Shaping an antibody interface against an AMP-binding enzyme domain

How does a binder grip a surface where long, positively charged side chains lie among hydrophobic residues and small hydroxyl groups? Charged and polar groups give up water when they are covered, so each needs a suitable partner. This is the problem posed by our target, the AMP-binding enzyme C-terminal domain-containing protein of a Hydrogenedentes bacterium.

Target sequence: MSYKVIEETLLKHPDVVEVCAIAVPKPSKEREAKAFVVLREGRKATAEELKEFLCSQVNGLSEKVEVQVIDELPKSSTGAVLRRELVKLC

Starting antibody Fv: VH: EVHLVESGGGLVQPGRSLRLSCAASGFTFSKYYMHWVRQAPGKGLEWVSDIHKDGGYIGYADSVKGRFTVSRDNAKNSLYLQMNSLRGEDTAIYYCAKDIPETEYQVVYAMDVWGQGTTVTVSS VL: DIQMTQSPILLSASVGDRVTITCRASQSVKIFVNWYQQRTNGSPRLLIYAASNLQSGVPSRFSGSGSGTDFTLTINSLQPDDEADYYCQQDFSPHKWTFGAGTRLEIK

The predicted pose of the binder on its target:
Amino acid sequence: MSYKVIEETLLKHPDVVEVCAIAVPKPSKEREAKAFVVLREGRKATAEELKEFLCSQVNGLSEKVEVQVIDELPKSSTGAVLRRELVKLC
Amino acid sequence: EVHLVESGGGLVQPGRSLRLSCAASGFTFSKYYMHWVRQAPGKGLEWVSDIHKDGGYIGYADSVKGRFTVSRDNAKNSLYLQMNSLRGEDTAIYYCAKDIPETEYQVVYAMDVWGQGTTVTVSS
Amino acid sequence: DIQMTQSPILLSASVGDRVTITCRASQSVKIFVNWYQQRTNGSPRLLIYAASNLQSGVPSRFSGSGSGTDFTLTINSLQPDDEADYYCQQDFSPHKWTFGAGTRLEIK
């Protein structure tokens, strides 16, 4: 699973300001990764539209990737993304 | 060659303080969560504290919250535990432990390297 | 808090035996259970992480399984130096890491 490619690709979408991908806790053929996406203020892209965008950019990858739009990424007091906290949303 | 070496344990009276140190070598210390885990004589393992790689996210077990302070100095490859207002129930071997690498996108939670421990005895 | 209940507390077995140690979480922890070995006078050693992943350098006679609330550590073909205490640990709730009370494995 190319998590860096997932993040870099979704960041190309004009509505997207932040992305963090993780491996899902219980992977399946349909679900190996989950990408958490923060949108620019006032933007309304849906998880489905972002998954379609990912599919249009990278062959075969998107069918194993779940996308969730969230208001903000969890961060440490110094601004580092706390991937361990995102596991709770899986 | 990954090594963690704890120091600073000893015999102290209740209400006193100790500062434990953990010297790390053989890995890029600044990339890893670190933990303190203790084990009272004849008892099981009890997690005490963890600290994010940049020091900006810290957890404590309820039994030590407000009395213990974890910190790290990434330039010195060192983890610390300041233990204040010590009690008899704090008597234990204290282990320093490294978390498994957070590979870019796989979040793995496990203490994969442990030190030998340093003994703290709190008695009158 | 998530409680981890290990059984048995004490296990006695012979070299060559297959043994299982079980761990039950008080609520679902998905796959986020680790297993540690601690020999007499030794430090804990990671055996299994994320329920079923064998840590580097751990013999393949160790294996783990489970998800949700019920987890097992299996040791095939016991060796003399497998005599130790064994702990399960959940890492589902950050800053709330919980160990089981331990299982003492004695070799006859």

All structures and binding effects here are computed rather than measured. Binder residues carry HC or LC for heavy or light chain, and unprefixed residues belong to the target. Numbering is sequential along each chain and follows no antibody scheme.

At the start, HC CDR2 meets the target's Ser76 to Thr78 loop. HC CDR3 covers the helical residues Arg83, Arg84 and Val87 and reaches Tyr3, while the light chain lies near Pro25 and Lys88. Each step makes one substitution in the best design so far and is judged against that design.

HC p.Gly56Thr, in CDR2, is expected to lower affinity. The glycine backbone hydrogen bonds to Ser77, whereas the variant cannot be placed reliably. Glycine may allow a close approach or backbone shape that threonine resists.

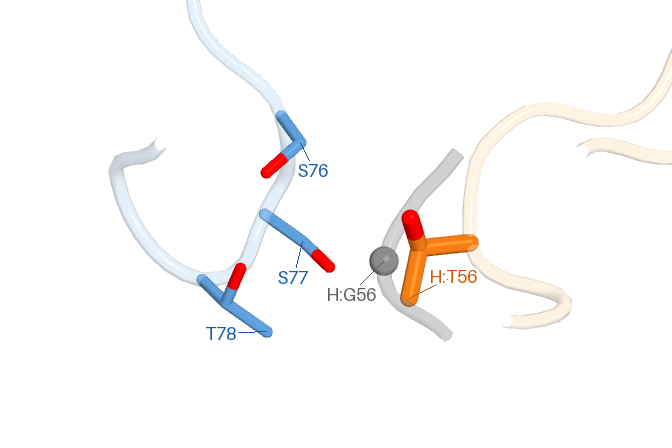
HC p.Gly56Thr beside Ser76, Ser77 and Thr78, with the old residue gray, the new one orange and the target blue. These views use one predicted model apiece and draw its polar contacts as dashes; the text goes by what most predictions agree on, which may be fewer bonds.

With HC p.Tyr109Trp, in CDR3, predicted binding is about unchanged. Tyrosine lies against Arg84 and Val87 and hydrogen bonds to the Arg84 backbone; tryptophan keeps only the Arg84 packing. The pose shifts, and new hydrogen bonds elsewhere may offset lost light chain packing. Tyrosine stays.

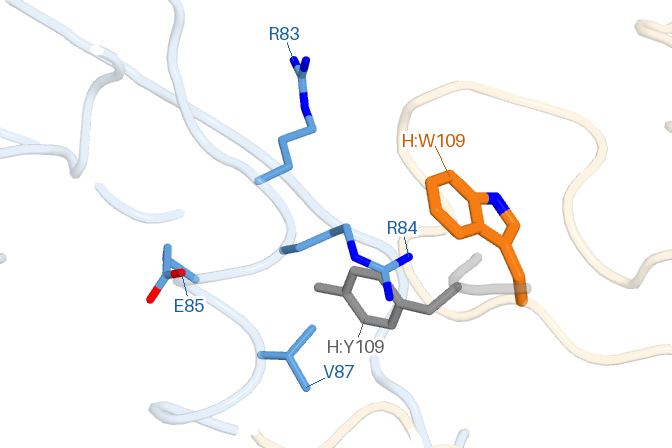
HC p.Tyr109Trp with target Arg83, Arg84, Glu85 and Val87.

When HC p.Val107Leu is applied in CDR3, binding should strengthen. Both side chains nestle among Ile22, Arg83, Arg84 and Val87, but the longer leucine probably fills the space better. Arg84 gains a salt bridge to HC Glu102 and a hydrogen bond to the HC Ile100 backbone, although HC Tyr105 loses contact with Ala23 and Arg83. Leucine is carried forward.

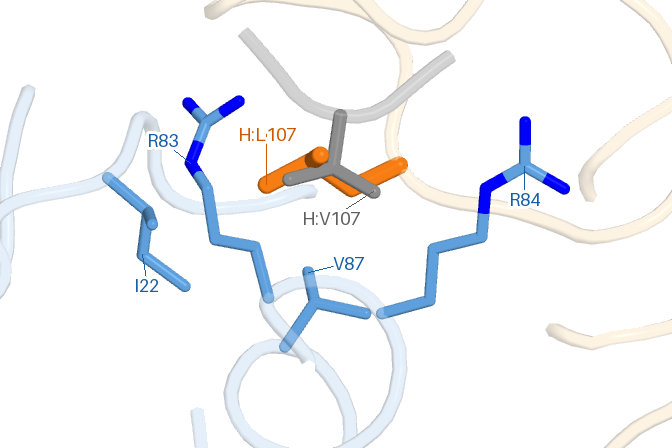
HC p.Val107Leu among target Ile22, Arg83, Arg84 and Val87.

The predicted effect of HC p.Asp54Lys, in CDR2, is a large loss of affinity. Aspartate hydrogen bonds to Ser76 and Thr78, and the variant has no dependable pose. Lysine is probably too long, and its charged amine cannot accept hydrogen bonds.

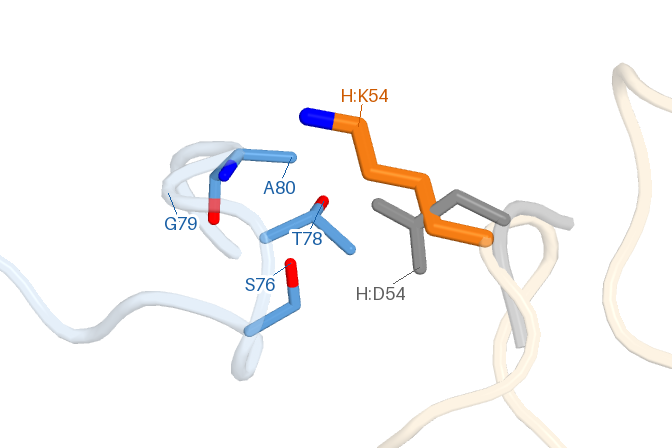
HC p.Asp54Lys overlaid on the earlier pose near target Ser76 and Thr78.

HC p.Asp99Lys, in CDR3, is modelled as a far looser binder. Aspartate forms a salt bridge with Arg84. The variant's placement is uncertain, but lysine would presumably set two positive charges side by side.

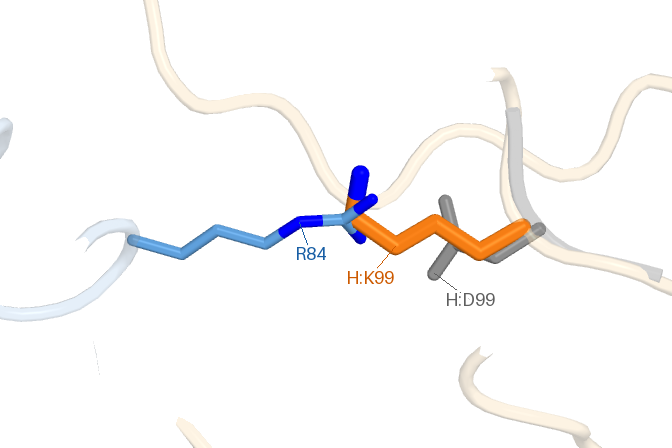
HC p.Asp99Lys overlaid on the earlier pose beside target Arg84.

HC p.Tyr105Glu, in CDR3, is expected to raise affinity. By now the tyrosine only rests against Tyr3. Glutamate keeps that contact, adds a hydrogen bond to Tyr3 and touches Ala23. A carboxylate is a good partner for a phenolic hydroxyl, which may explain the gain. The substitution is kept.

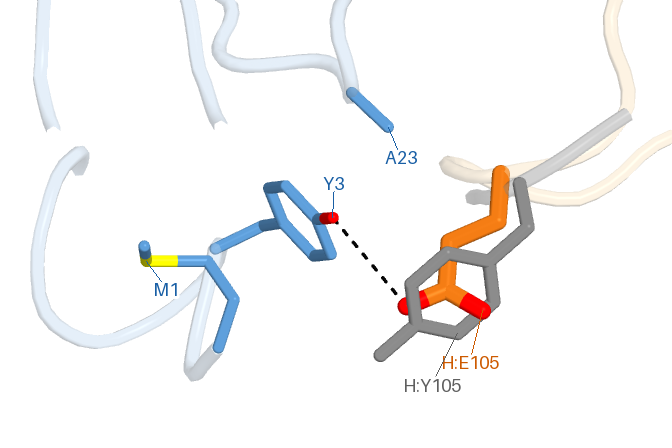
HC p.Tyr105Glu with target Met1, Tyr3 and Ala23.

For HC p.Gly56Asp, computed binding is far weaker. Glycine pairs its backbone with that of Ser77, and no trustworthy arrangement emerges with aspartate. Together with the threonine result, this suggests little tolerance for a side chain here.

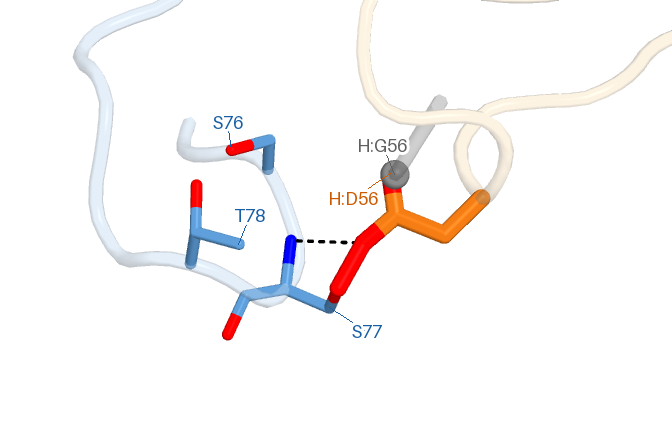
HC p.Gly56Asp beside target Ser76, Ser77 and Thr78.

When HC p.Tyr33Asn is applied in CDR1, predicted affinity holds roughly steady. The ring leans on Arg84, which asparagine only grazes. HC CDR3 loses contacts with Ala23 while HC Tyr109 reaches Lys88. The ring seems dispensable, but without a gain the substitution is set aside.

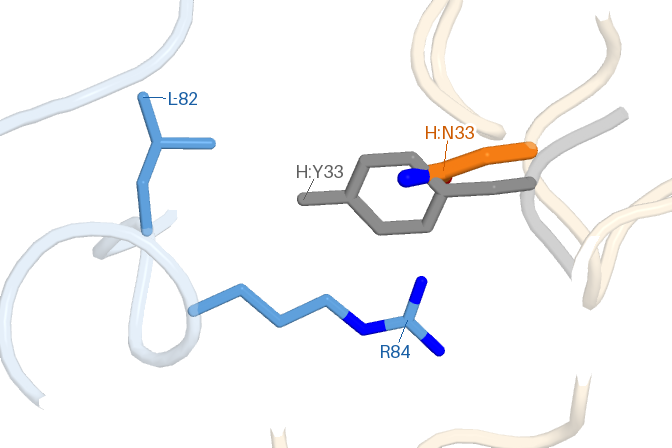
HC p.Tyr33Asn with target Leu82 and Arg84.

The modelled effect of LC p.Phe92Leu, in CDR3, is weaker binding. The backbone hydrogen bond to Lys88 survives, but this residue's packing against the lysine disappears, as do contacts elsewhere with Ala23 and Lys26. A broad ring may support the lysine's hydrocarbon stem better than leucine does.

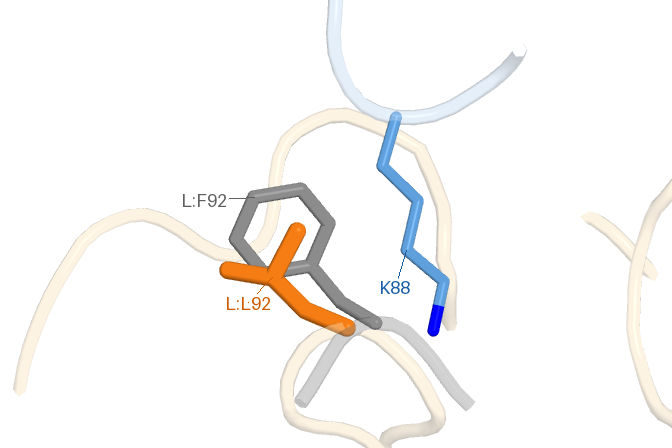
LC p.Phe92Leu beside target Lys88.

HC p.Leu107Phe is predicted to bind far more loosely. Leucine fits among Ile22, Arg83, Arg84 and Val87, while the variant finds no convincing position. A space that prefers leucine to valine is probably still too small for a rigid ring.

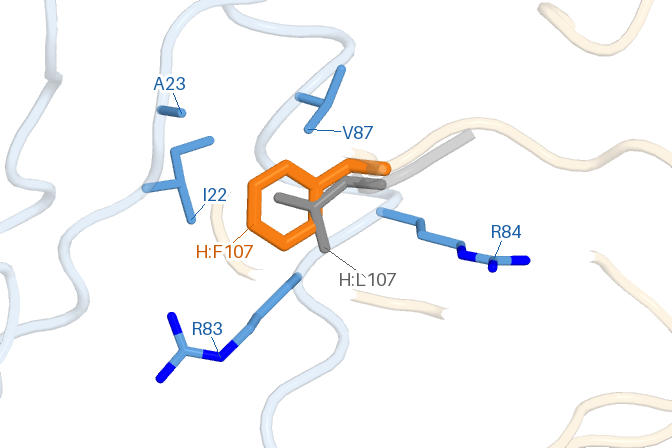
HC p.Leu107Phe among target Ile22, Arg83, Arg84 and Val87.

LC p.Phe32Tyr, in CDR1, is expected to lower affinity sharply. Phenylalanine sits against Val87 and Lys88. The added hydroxyl might be crowded or buried without a partner, but the variant's structure is too uncertain to tell.

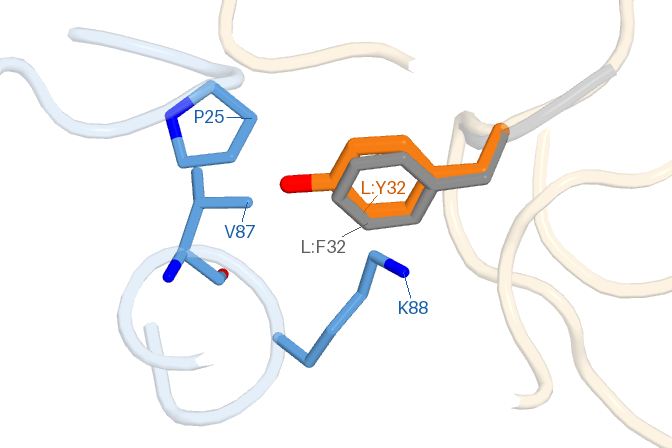
LC p.Phe32Tyr overlaid on the earlier pose near target Pro25, Val87 and Lys88.

With HC p.Asp54Ser, computed binding is much weaker, and the complex is poorly defined. Although serine can form hydrogen bonds, it may lack the reach or charge with which aspartate holds Ser76 and Thr78.

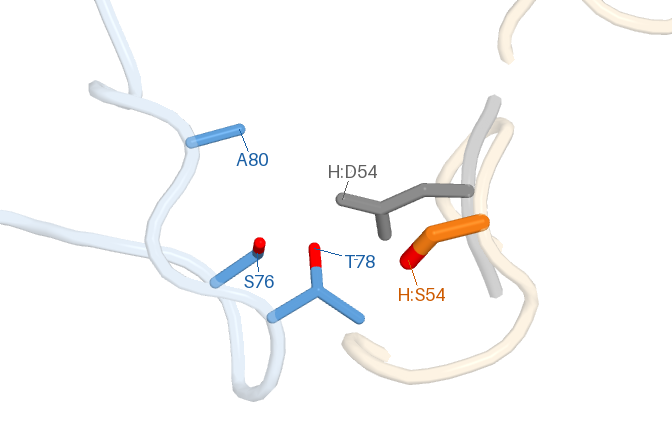
HC p.Asp54Ser overlaid on the earlier pose near target Ser76, Thr78 and Ala80.

When HC p.Glu104Ile is applied in CDR3, predicted binding weakens greatly. Glutamate touches Tyr3, forms a salt bridge with Arg83 and pairs its backbone with that of Ala23. The variant cannot be positioned with confidence; both lost charge and branching near the backbone could contribute.

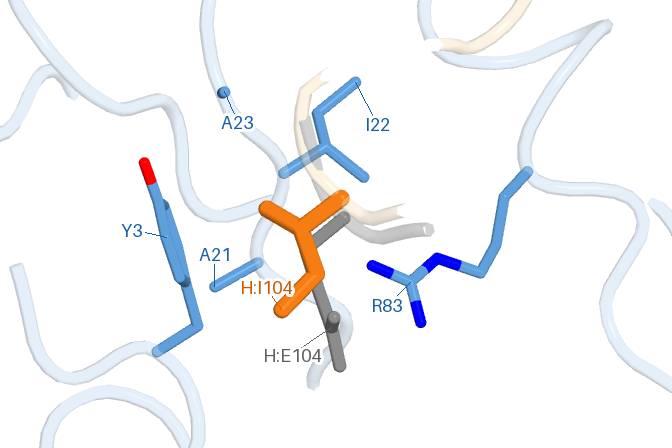
HC p.Glu104Ile with target Tyr3, Ala23 and Arg83.

The computed effect of HC p.Asp99Ala is a large drop in affinity, again without a reliable pose. Alanine removes the salt bridge to Arg84 but adds no positive charge. Repulsion is therefore not needed to explain the earlier lysine result, and the bridge itself appears important.

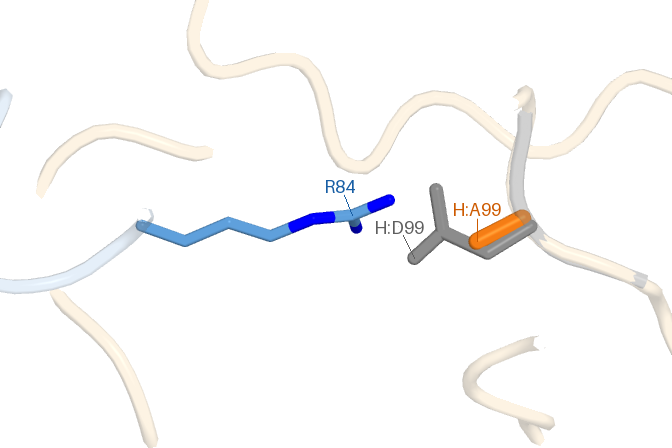
HC p.Asp99Ala overlaid on the earlier pose beside target Arg84.

HC p.Glu105Ile is modelled as a looser binder. Isoleucine still touches Ala23 but loses both the packing and the hydrogen bond with Tyr3. A regained bond from HC Gly56 to Ser77 apparently does not compensate, which supports a role for the polar link to Tyr3.

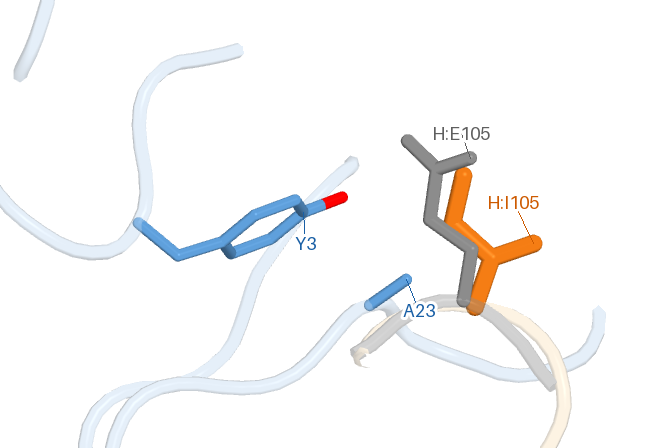
HC p.Glu105Ile with target Tyr3 and Ala23.

HC p.Asp54Glu is expected to lower affinity greatly. The charge is conserved, yet no credible pose replaces the one in which aspartate bonds to Ser76 and Thr78. With lysine and serine also disfavored, this loop seems to need a carboxylate at just the reach of aspartate.

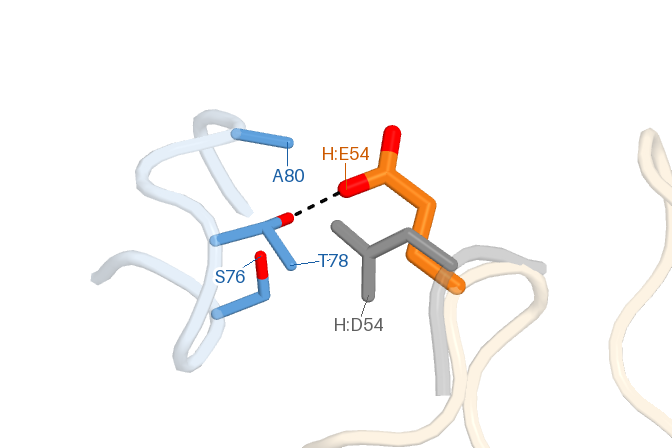
HC p.Asp54Glu near target Ser76, Thr78 and Ala80.

For LC p.Asp91Lys, in CDR3, predicted binding is far weaker. The aspartate hydrogen bonds to Lys88 through its backbone, so that contact alone does not explain the loss. The variant's geometry is unresolved, though repulsion between the lysines is plausible.

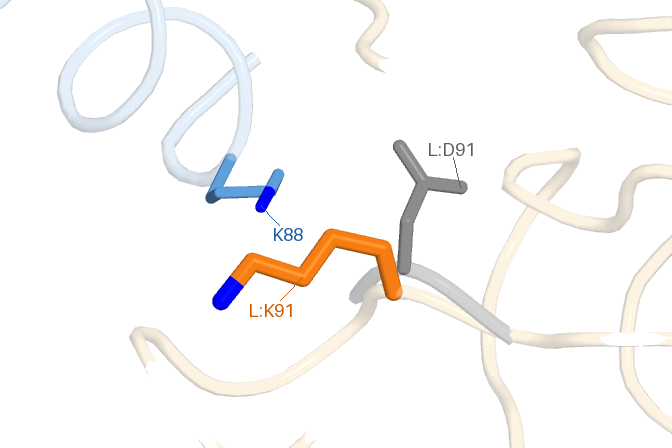
LC p.Asp91Lys overlaid on the earlier pose beside target Lys88.

When HC p.Tyr109Gln is applied, binding is predicted to strengthen greatly. Glutamine stays against Arg84 but gives up the hydrogen bond that tyrosine now makes to Glu85. The backbones of HC Pro101 and HC Leu107 gain hydrogen bonds to Arg84, and HC Gly56 gains one to Ser77. Meanwhile, HC Glu102 loses its bridge to Arg84, and contacts with Ala23 lapse. Since tryptophan brought no gain, a slimmer, flexible side chain may be what lets the loop close around the arginine. Glutamine is kept.

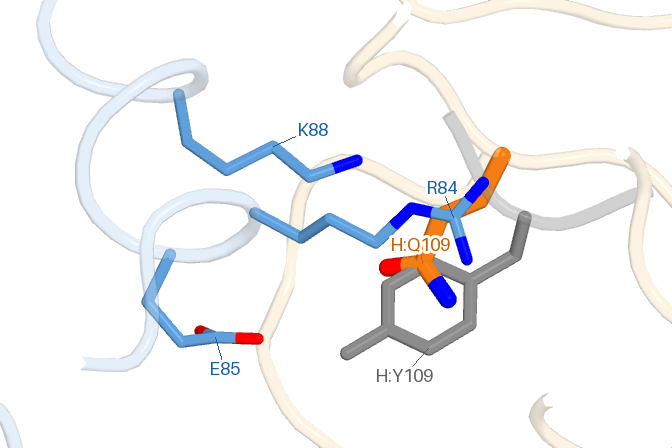
HC p.Tyr109Gln with target Arg84, Glu85 and Lys88.

The best design overall combines HC p.Val107Leu, HC p.Tyr105Glu and HC p.Tyr109Gln. It is predicted to bind far better than the starting antibody, and its interface is modelled with confidence.

Final sequence: VH: EVHLVESGGGLVQPGRSLRLSCAASGFTFSKYYMHWVRQAPGKGLEWVSDIHKDGGYIGYADSVKGRFTVSRDNAKNSLYLQMNSLRGEDTAIYYCAKDIPETEEQLVQAMDVWGQGTTVTVSS VL: DIQMTQSPILLSASVGDRVTITCRASQSVKIFVNWYQQRTNGSPRLLIYAASNLQSGVPSRFSGSGSGTDFTLTINSLQPDDEADYYCQQDFSPHKWTFGAGTRLEIK

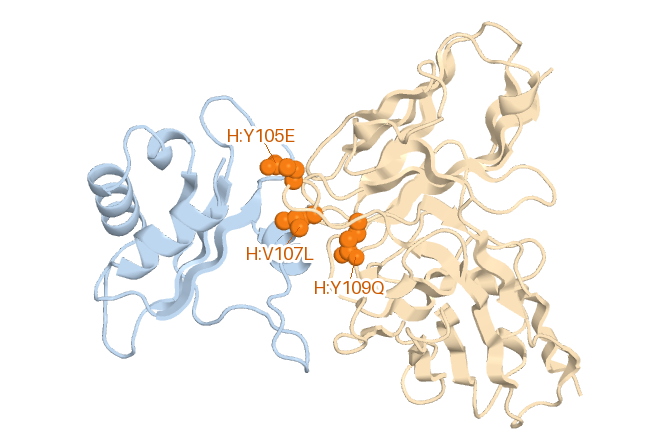
The final complex, with the target pale blue, the binder pale orange and the substituted side chains as orange spheres.

The predictions favor a binder organized around Arg84, with HC Asp99 supplying the opposite charge, the HC CDR3 backbone supplying hydrogen bonds, and glutamine in place of a ring at HC 109. They favor a medium-sized aliphatic residue, leucine, at HC 107 against Ile22 and Val87. Glutamate is preferred at HC 105, where it hydrogen bonds to Tyr3, and at HC 104, although in the final model the bridge to Arg83 has passed to HC Glu102. The Ser76 to Thr78 loop is best served by HC Asp54 and HC Gly56. Lys88 is best met by the rings of LC Phe32 and LC Phe92 and by LC Asp91, which ends up forming a salt bridge with it.

The same predictions advise against replacing these acidic residues with lysine or nonpolar groups, adding a side chain at HC 56, or putting a ring at HC 107. Even conservative changes deserve caution, since one extra methylene at HC 54 or one hydroxyl at LC 32 brings a large predicted loss of affinity.